The target is the plasmid stabilization system protein from Cyanophyceae.

Target sequence: MTVQFREKALMAYETMPSSQKNRVSKVIKQLDVDKSQSLKSDKLEDTDTWVVRVDPTVRLLFKKTDQGFLIIDIIDRKKEDYS

Starting nanobody, numbered sequentially along the chain: QVQLQESGGGLVQAGGSLRLSCAASGRFFELLVFGWYRQAPGKEREFVATISISDRTNYADSVKGRFTISRDNAKNTVYLQMNSLKPEDTAVYYCAATVPYYRGTRLRGPSDYQYWGQGTQVTVSS

Co-folded model of the target and the binder:
């Protein structure tokens, strides 16, 4: 088992439509088999956080851990507010 | 909230086969790790098989080659196919599930599973 979740990421996942959940689940499954190199991911500047583009609006944020990956958030850019 | 219900237990002769089912209801099915555990009278629950969210499987040595765990995400169901059954396989079989919340580098065991079914009896006669 190589993938773990923060509660925020699970709550975000729960609120997604089924089609987005399916796409997010595929990315998570790829991380679970330790195939992050096959994903188009970028490391956020000055952090240990990586971002994967799940689709045009959805981003999955993760960190590397001793046992694999920690999914810290899933963001839908369509619903993002300016602050 | 996840609810688990096992079915498919029963009495079978040694050398026979059974297939256990674990119907899962609730949230997060595709993100759950599932396991099968068993408990004979007077013994602690012991690991039988597990399946990860990416369908990677692992088995106790005592059941390798005879038991197969699988999952069907469309039906929200996990299976345990048990072949070449032996009297030693007699136990109550439990389905277990968890979302792998971050816990650091701890070893996983029965105490790490959040959700459990009520169990189904498997009895293998000689």
């Amino acid at each position: 088992m190589t993938v773990q979740f923060r509660e925020k990421a699970l709550m975000a996942y729960e609120t997604m439509p089924s089609s987005q959940k399916n796409r997010v689940s595929k990315v998570i499954k790829q991380l679970d088999v330790d195939k992050s190199q096959s994903l188009k991911s970028d490391k956020l500047e000055d952090t240990d956080t990586w971002v994967v583009r799940v689709d045009p609006t959805v981003r999955l944020l993760f960190k590397k851990t001793d046992q694999g990956f920690l999914i810290i958030d899933i963001i839908d850019r369509k619903k993002e507010d300016y602050s | 909230q996840v609810q688990l219900q096992e079915s498919g237990g029963g009495l079978v002769q040694a050398g026979g086969s059974l297939r256990l089912s674990c119907a899962a209801s609730g949230r997060f099915f595709e993100l759950l790790v599932f396991g099968w555990y068993r408990q004979a009278p007077g013994k602690e629950r012991e690991f039988v098989a597990t399946i990860s969210i990416s369908d990677r499987t692992n088995y106790a040595d005592s059941v390798k080659g005879r038991f197969t765990i699988s999952r069907d995400n469309a039906k929200n169901t996990v299976y345990l196919q048990m072949n070449s059954l032996k009297p030693e396989d007699t136990a109550v079989y439990y389905c277990a599930a968890t979302v792998p919340y971050y816990r650091g580098t701890r070893l996983r065991g029965p105490s790490d599973y959040q959700y459990w079914g009520q169990g189904t009896q498997v009895t293998v006669s000689s």

All structures and binding outcomes here are computed predictions, and none has been checked by experiment.

Round 1 makes the binder edits Leu31Val in CDR1 and Pro100His in CDR3, and predicted affinity falls. One shortens a hydrophobic side chain and the other frees a constrained backbone. Neither design docks convincingly, so contacts cannot explain the difference. The starting nanobody remains the baseline, the best design so far.

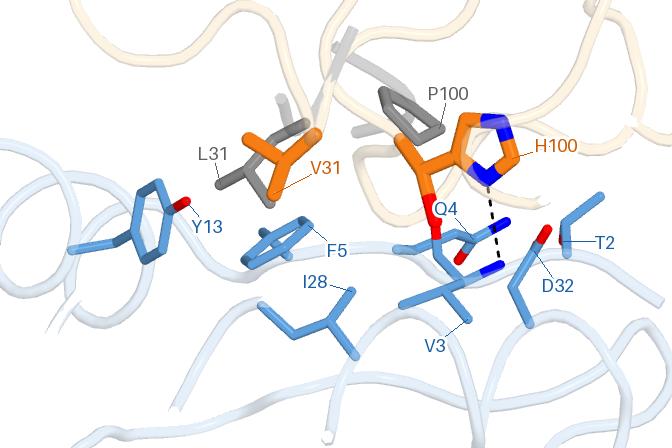
Leu31Val and Pro100His with target Gln4, Phe5, Tyr13 and Ile28, showing old side chains in gray, new ones in orange and target residues in blue. Each close-up shows one of several predicted models, with close polar atoms joined by dashes; the description keeps to bonds found in a majority of the models.

Round 2 puts Ile53Leu and Ser54Lys into CDR2, giving a poorer predicted binder. The pair moves a methyl branch and adds a long cation beside it. The nanobody's placement is still uncertain, and both edits are dropped.

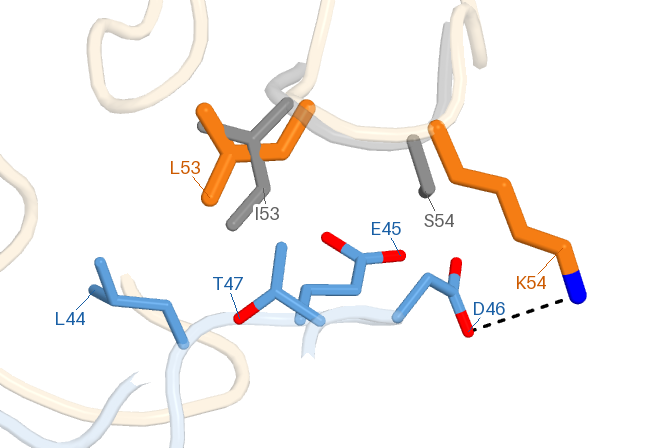
Ile53Leu and Ser54Lys near target Leu44, Glu45, Asp46 and Thr47, with the old binder superposed on the new pose.

In round 3, Arg56Tyr in CDR2 with Tyr102Asp and Thr105Gln in CDR3 is predicted to impair binding. The loops become more negative, but without a reliable interface there is no telling whether charge is the cause.

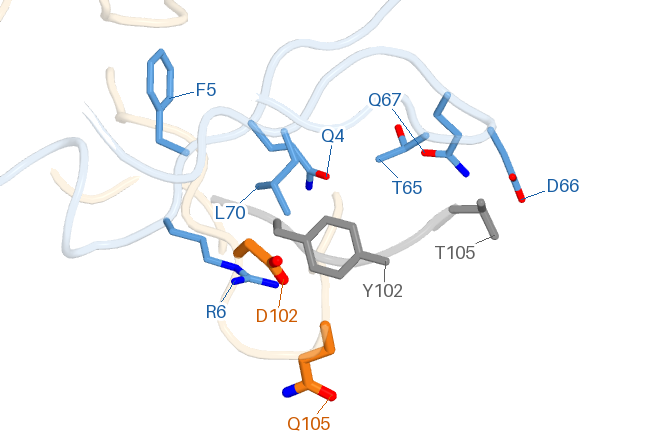
Tyr102Asp and Thr105Gln with target Gln4, Phe5, Arg6, Gln67 and Leu70.

Round 4 tries Leu31Asp and Arg56Lys, which together are predicted to be harmful. CDR1 trades a hydrocarbon for a carboxylate, while CDR2 keeps its charge but loses a guanidinium. The docking stays unresolved.

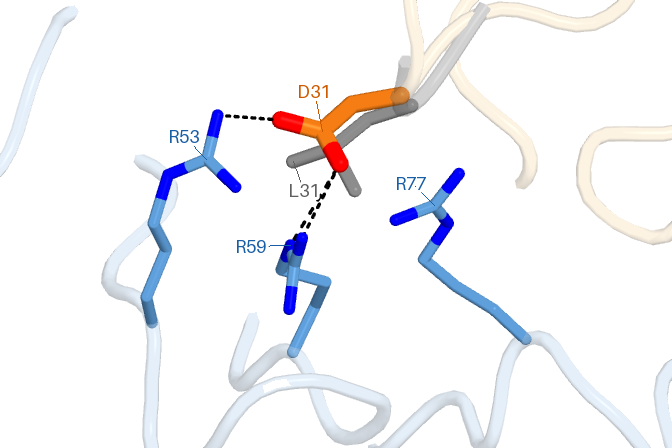
Leu31Asp near target Arg53, Arg59 and Arg77, with the old binder overlaid on the new pose.

With Leu31Ser and Arg103Asn, the round 5 design is less likely to bind, by the model. Both replacements are smaller, neutral and polar, and again there are no trustworthy contacts to interpret.

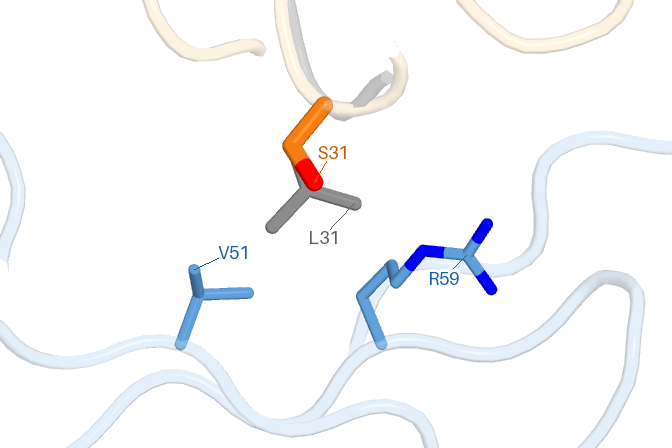
Leu31Ser beside target Val51 and Arg59, with the old binder aligned to the new pose.

Round 6 brings Phe28Trp and Val33Glu to CDR1, and predicted affinity drops. A larger ring and a new acid leave the binding mode as doubtful as before.

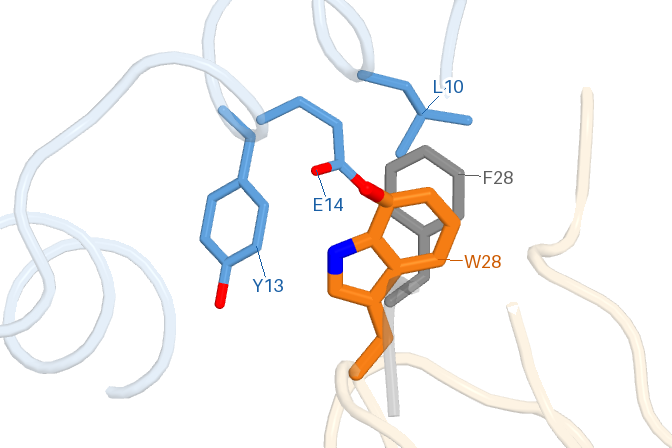
Phe28Trp with target Leu10, Tyr13 and Glu14.

Round 7 combines Ser54Asn in CDR2 with Val99Leu in CDR3 and yields a poorer predicted binder. Each side chain grows while keeping its character. No dependable complex emerges, so the baseline is still the starting sequence.

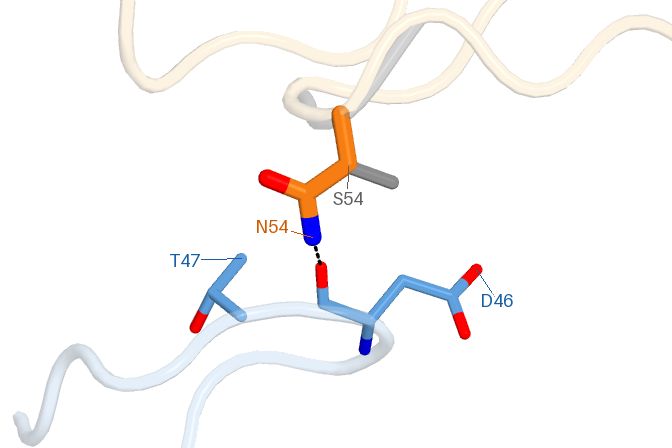
Ser54Asn near target Asp46 and Thr47, with the old binder superposed on the new pose.

Round 8 introduces Leu31Phe and Gly104Ser, and predicted affinity rises. The nanobody now has a credible pose, in which its Phe31 sits against target Phe5, on a strand, and Leu10, Tyr13, Ser25 and Ile28, on helices. This largely hydrophobic patch should suit a broad, flat ring, which plausibly covers it better than leucine, valine, aspartate or serine. Ser104 in CDR3 makes no consistent contact, so Phe31 is the likelier cause, although the edits are not tested separately. Both enter the baseline.

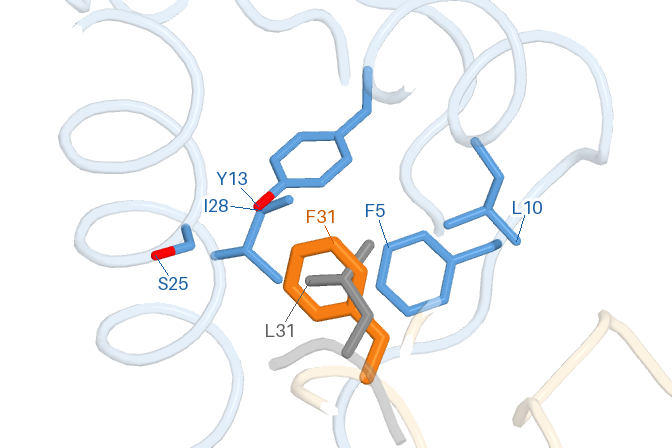
Leu31Phe among target Phe5, Leu10, Tyr13, Ser25 and Ile28.

Round 9 makes Ser54Leu and Asn58His in CDR2, a pair predicted to be very harmful. In the baseline, binder Ser54 lies against target Asp32 and hydrogen-bonds to it through both backbone and side chain, whereas binder Asn58 has no regular partner. After the edits, the model cannot place the nanobody reliably. Leucine removes a hydroxyl and puts nonpolar bulk beside a carboxylate, which may account for the loss. The baseline stands.

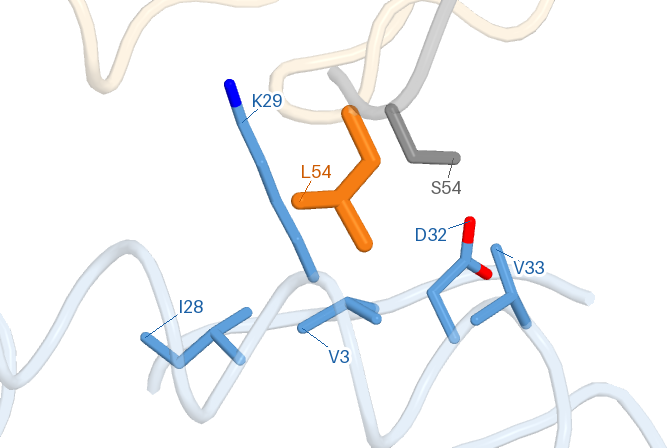
Ser54Leu with target Val3, Ile28, Lys29, Asp32 and Val33.

In round 10, Ile53Leu with Tyr102Glu is predicted to improve binding. Binder residue 53 rests on target Asp32 before and after. At position 102, glutamate keeps the tyrosine's main-chain hydrogen bond to target Phe5 and its contact with target Leu70, and also lies along target Arg6, forming a salt bridge. That charge pair is the most plausible gain. Aspartate here in round 3, like Ile53Leu in round 2, comes with different companion edits and without Phe31, so those setbacks say little about either residue. Both edits carry forward.

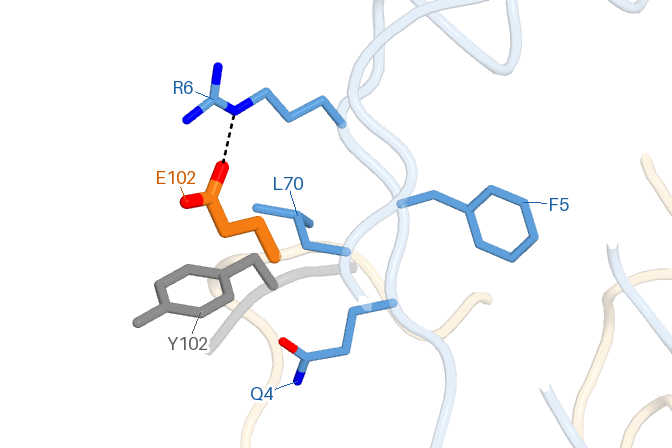
Tyr102Glu alongside target Gln4, Phe5, Arg6 and Leu70.

Round 11 edits all three loops with Glu30Ile, Leu53Tyr and Pro100Glu, and predicted affinity falls steeply. Beforehand, binder Glu30 hydrogen-bonds to target Tyr13, and Leu53 touches target Asp32. Binder Pro100 fits against target Met1, Gln4 and Phe5, pairing its backbone with that of Phe5. Afterwards the pose is unreliable. Isoleucine cannot make the side-chain hydrogen bond, tyrosine may crowd the helix, and losing proline may loosen CDR3. Any of these could be responsible, and none is kept.

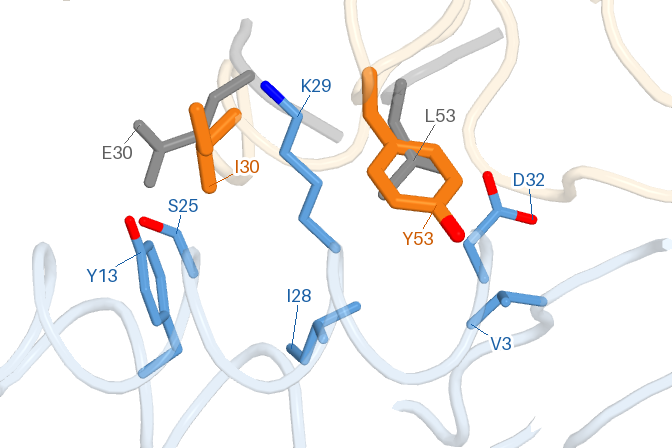
Leu53Tyr and Glu30Ile with target Tyr13, Ser25, Ile28, Lys29 and Asp32.

Round 12 tries Ser52Asn and Val99Ile, producing a much better predicted binder. Asn52 in CDR2 hydrogen-bonds to target Asp32 just as serine does, and Ile99 only grazes target Leu10, like valine. Elsewhere, binder Phe28 gains contact with target Tyr13 and binder Leu53 with target Val3, while Ser54 gives up its backbone hydrogen bond to target Asp32. The slightly larger side chains may reseat the loops, but the contacts do not really explain so large a gain. This design becomes the baseline.

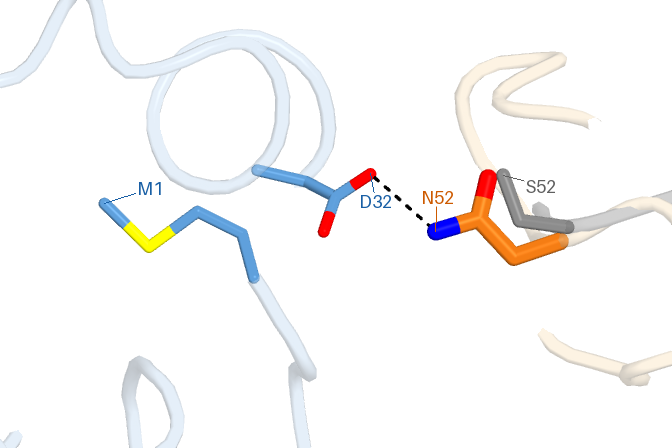
Ser52Asn with target Met1 and Asp32.

Round 13 combines the reversions Phe31Leu and Leu53Ile with Arg106Ser, and the result is far less likely to bind, by the model. Leu31 still reaches target Phe5 and Tyr13 but misses Leu10, Ser25 and Ile28. Residue 53 shifts from target Val3 and Asp32 to Ile28 and Lys29, and residue 106 in CDR3 loses a faint contact with target Gln67. Binder Glu30 also switches its hydrogen bond from target Tyr13 to Ser25, Phe28 leaves target Met11, and Ile99 settles onto target Leu10. A poorly filled hydrophobic patch would agree with round 8, though the other edits may contribute. The baseline is unchanged.

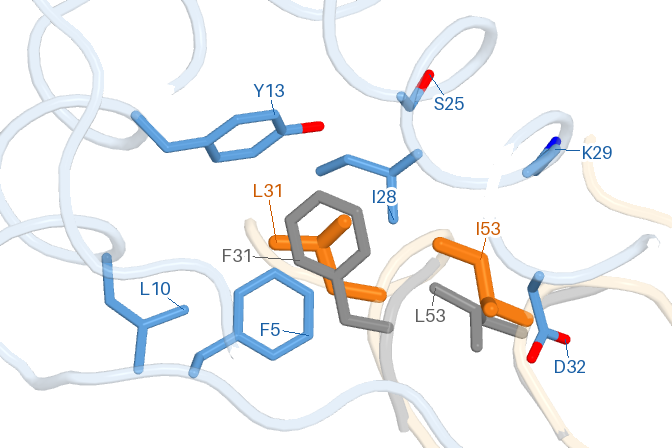
Phe31Leu and Leu53Ile with target Phe5, Leu10, Tyr13, Ile28, Lys29 and Asp32.

Round 14 reworks CDR3 with Arg103Asn, Thr105Gly and Leu107Gly, a set predicted to be helpful. Asn103 keeps the backbone hydrogen bond that arginine makes to target Gln4. Thr105 and Leu107 have no stable contacts, whereas Gly105 forms a main-chain hydrogen bond with target Met1 and Gly107 brushes the same residue. Binder Ser104 now bonds to target Gln4 through both backbone and side chain, although Tyr101 loses contact with target Glu7. Glycine allows backbone angles that other residues resist, so the loop can probably fit closer to the target's N-terminus. All three edits are kept.

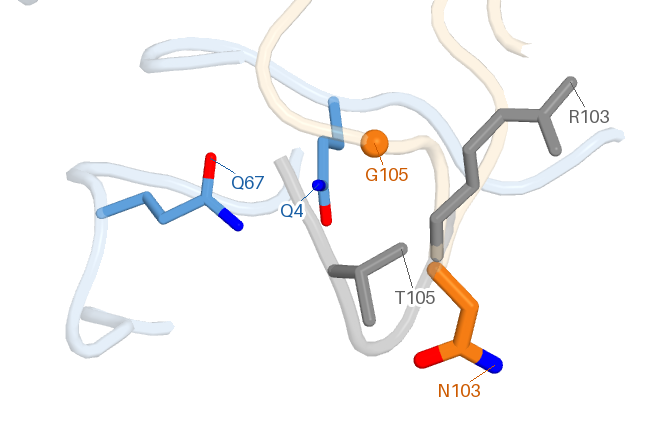
Arg103Asn and Thr105Gly near target Gln4 and Gln67.

In round 15, Arg56Tyr and Asp112Ser lower predicted affinity. Binder Arg56 lies against target Thr2 and holds target Asp32 by a salt bridge and a hydrogen bond to its backbone. Tyrosine makes none of these contacts and merely skims target Met1, while residue 112 in CDR3 loses its own light touch on that methionine. Binder Tyr101 and Arg106 pick up hydrogen bonds to target Gln4 as Ser104 loses them, Tyr101 regains target Glu7, and Leu53 leaves target Lys29. The missing charge pair is the likeliest cost, and the baseline holds.

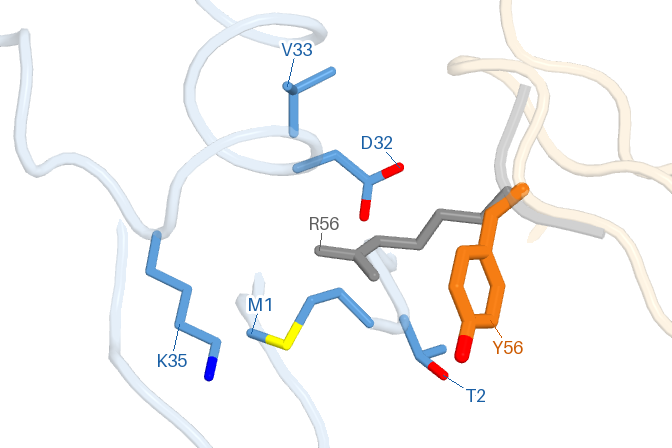
Arg56Tyr with target Met1, Thr2, Asp32, Val33 and Lys35.

Round 16 makes Phe31Trp, Asn52Arg and Tyr101Ala, which are predicted to impair binding severely. In the baseline, Phe31 covers the hydrophobic patch, Asn52 hydrogen-bonds to target Thr2 and Asp32, and Tyr101 leans on target Leu10. The edited nanobody no longer docks convincingly. Tryptophan and arginine may be too large for their sites, and alanine removes a ring from the interface, but these effects cannot be separated. The edits are discarded.

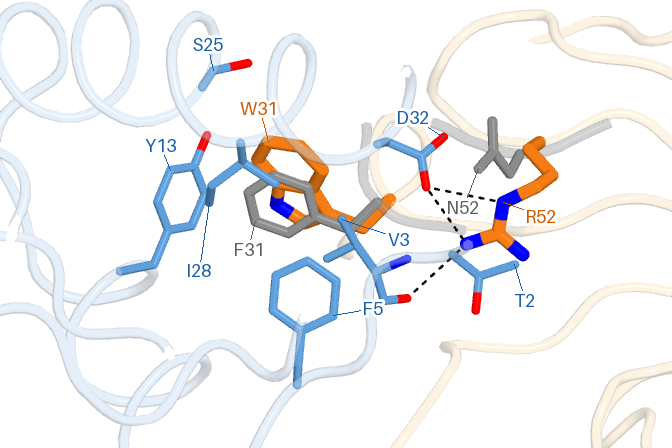
Phe31Trp and Asn52Arg with target Thr2, Phe5, Tyr13, Ile28 and Asp32.

The best design overall comes from round 14. It is a far better predicted binder than the start, with a confidently modelled interface, and carries Leu31Phe, Ser52Asn, Ile53Leu, Val99Ile, Tyr102Glu, Arg103Asn, Gly104Ser, Thr105Gly and Leu107Gly.

Final sequence: QVQLQESGGGLVQAGGSLRLSCAASGRFFEFLVFGWYRQAPGKEREFVATINLSDRTNYADSVKGRFTISRDNAKNTVYLQMNSLKPEDTAVYYCAATIPYENSGRGRGPSDYQYWGQGTQVTVSS

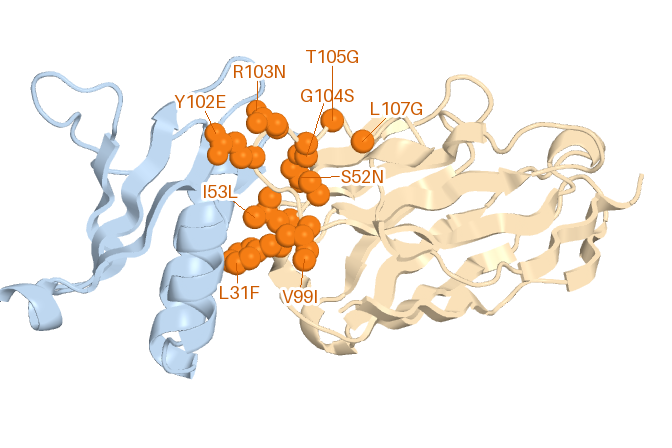
The whole final complex, with the target in pale blue, the binder in pale orange and side chains that differ from the start as orange spheres.

For this target, the predictions favor phenylalanine at binder position 31, spanning the patch formed by target Phe5, Leu10, Tyr13, Ser25 and Ile28. The rest of CDR1 follows the adjoining helix, with aromatic Phe28 against it, Glu30 hydrogen-bonded to target Tyr13 and Arg27 paired with target Glu14.

In CDR2 they favor hydrogen-bond donors around target Asp32: compact Asn52 and Ser54, and positively charged Arg56. Leu53 adds nonpolar contact with target Val3 and Lys29.

In CDR3 they favor a backbone that can pair with the target's N-terminal strand. Pro100 and Glu102 bond to the main chain of target Phe5, the acid at 102 meets target Arg6, and Tyr101 covers target Leu10. Small residues at 104, 105 and 107 appear to let the loop reach target Gln4 and Met1.

The predictions argue against smaller, polar or bulkier residues at binder position 31, large side chains at 52 to 54, and giving up Glu30, Arg56, Pro100 or Tyr101. Because every round changes several residues, each of these single-position preferences remains an inference.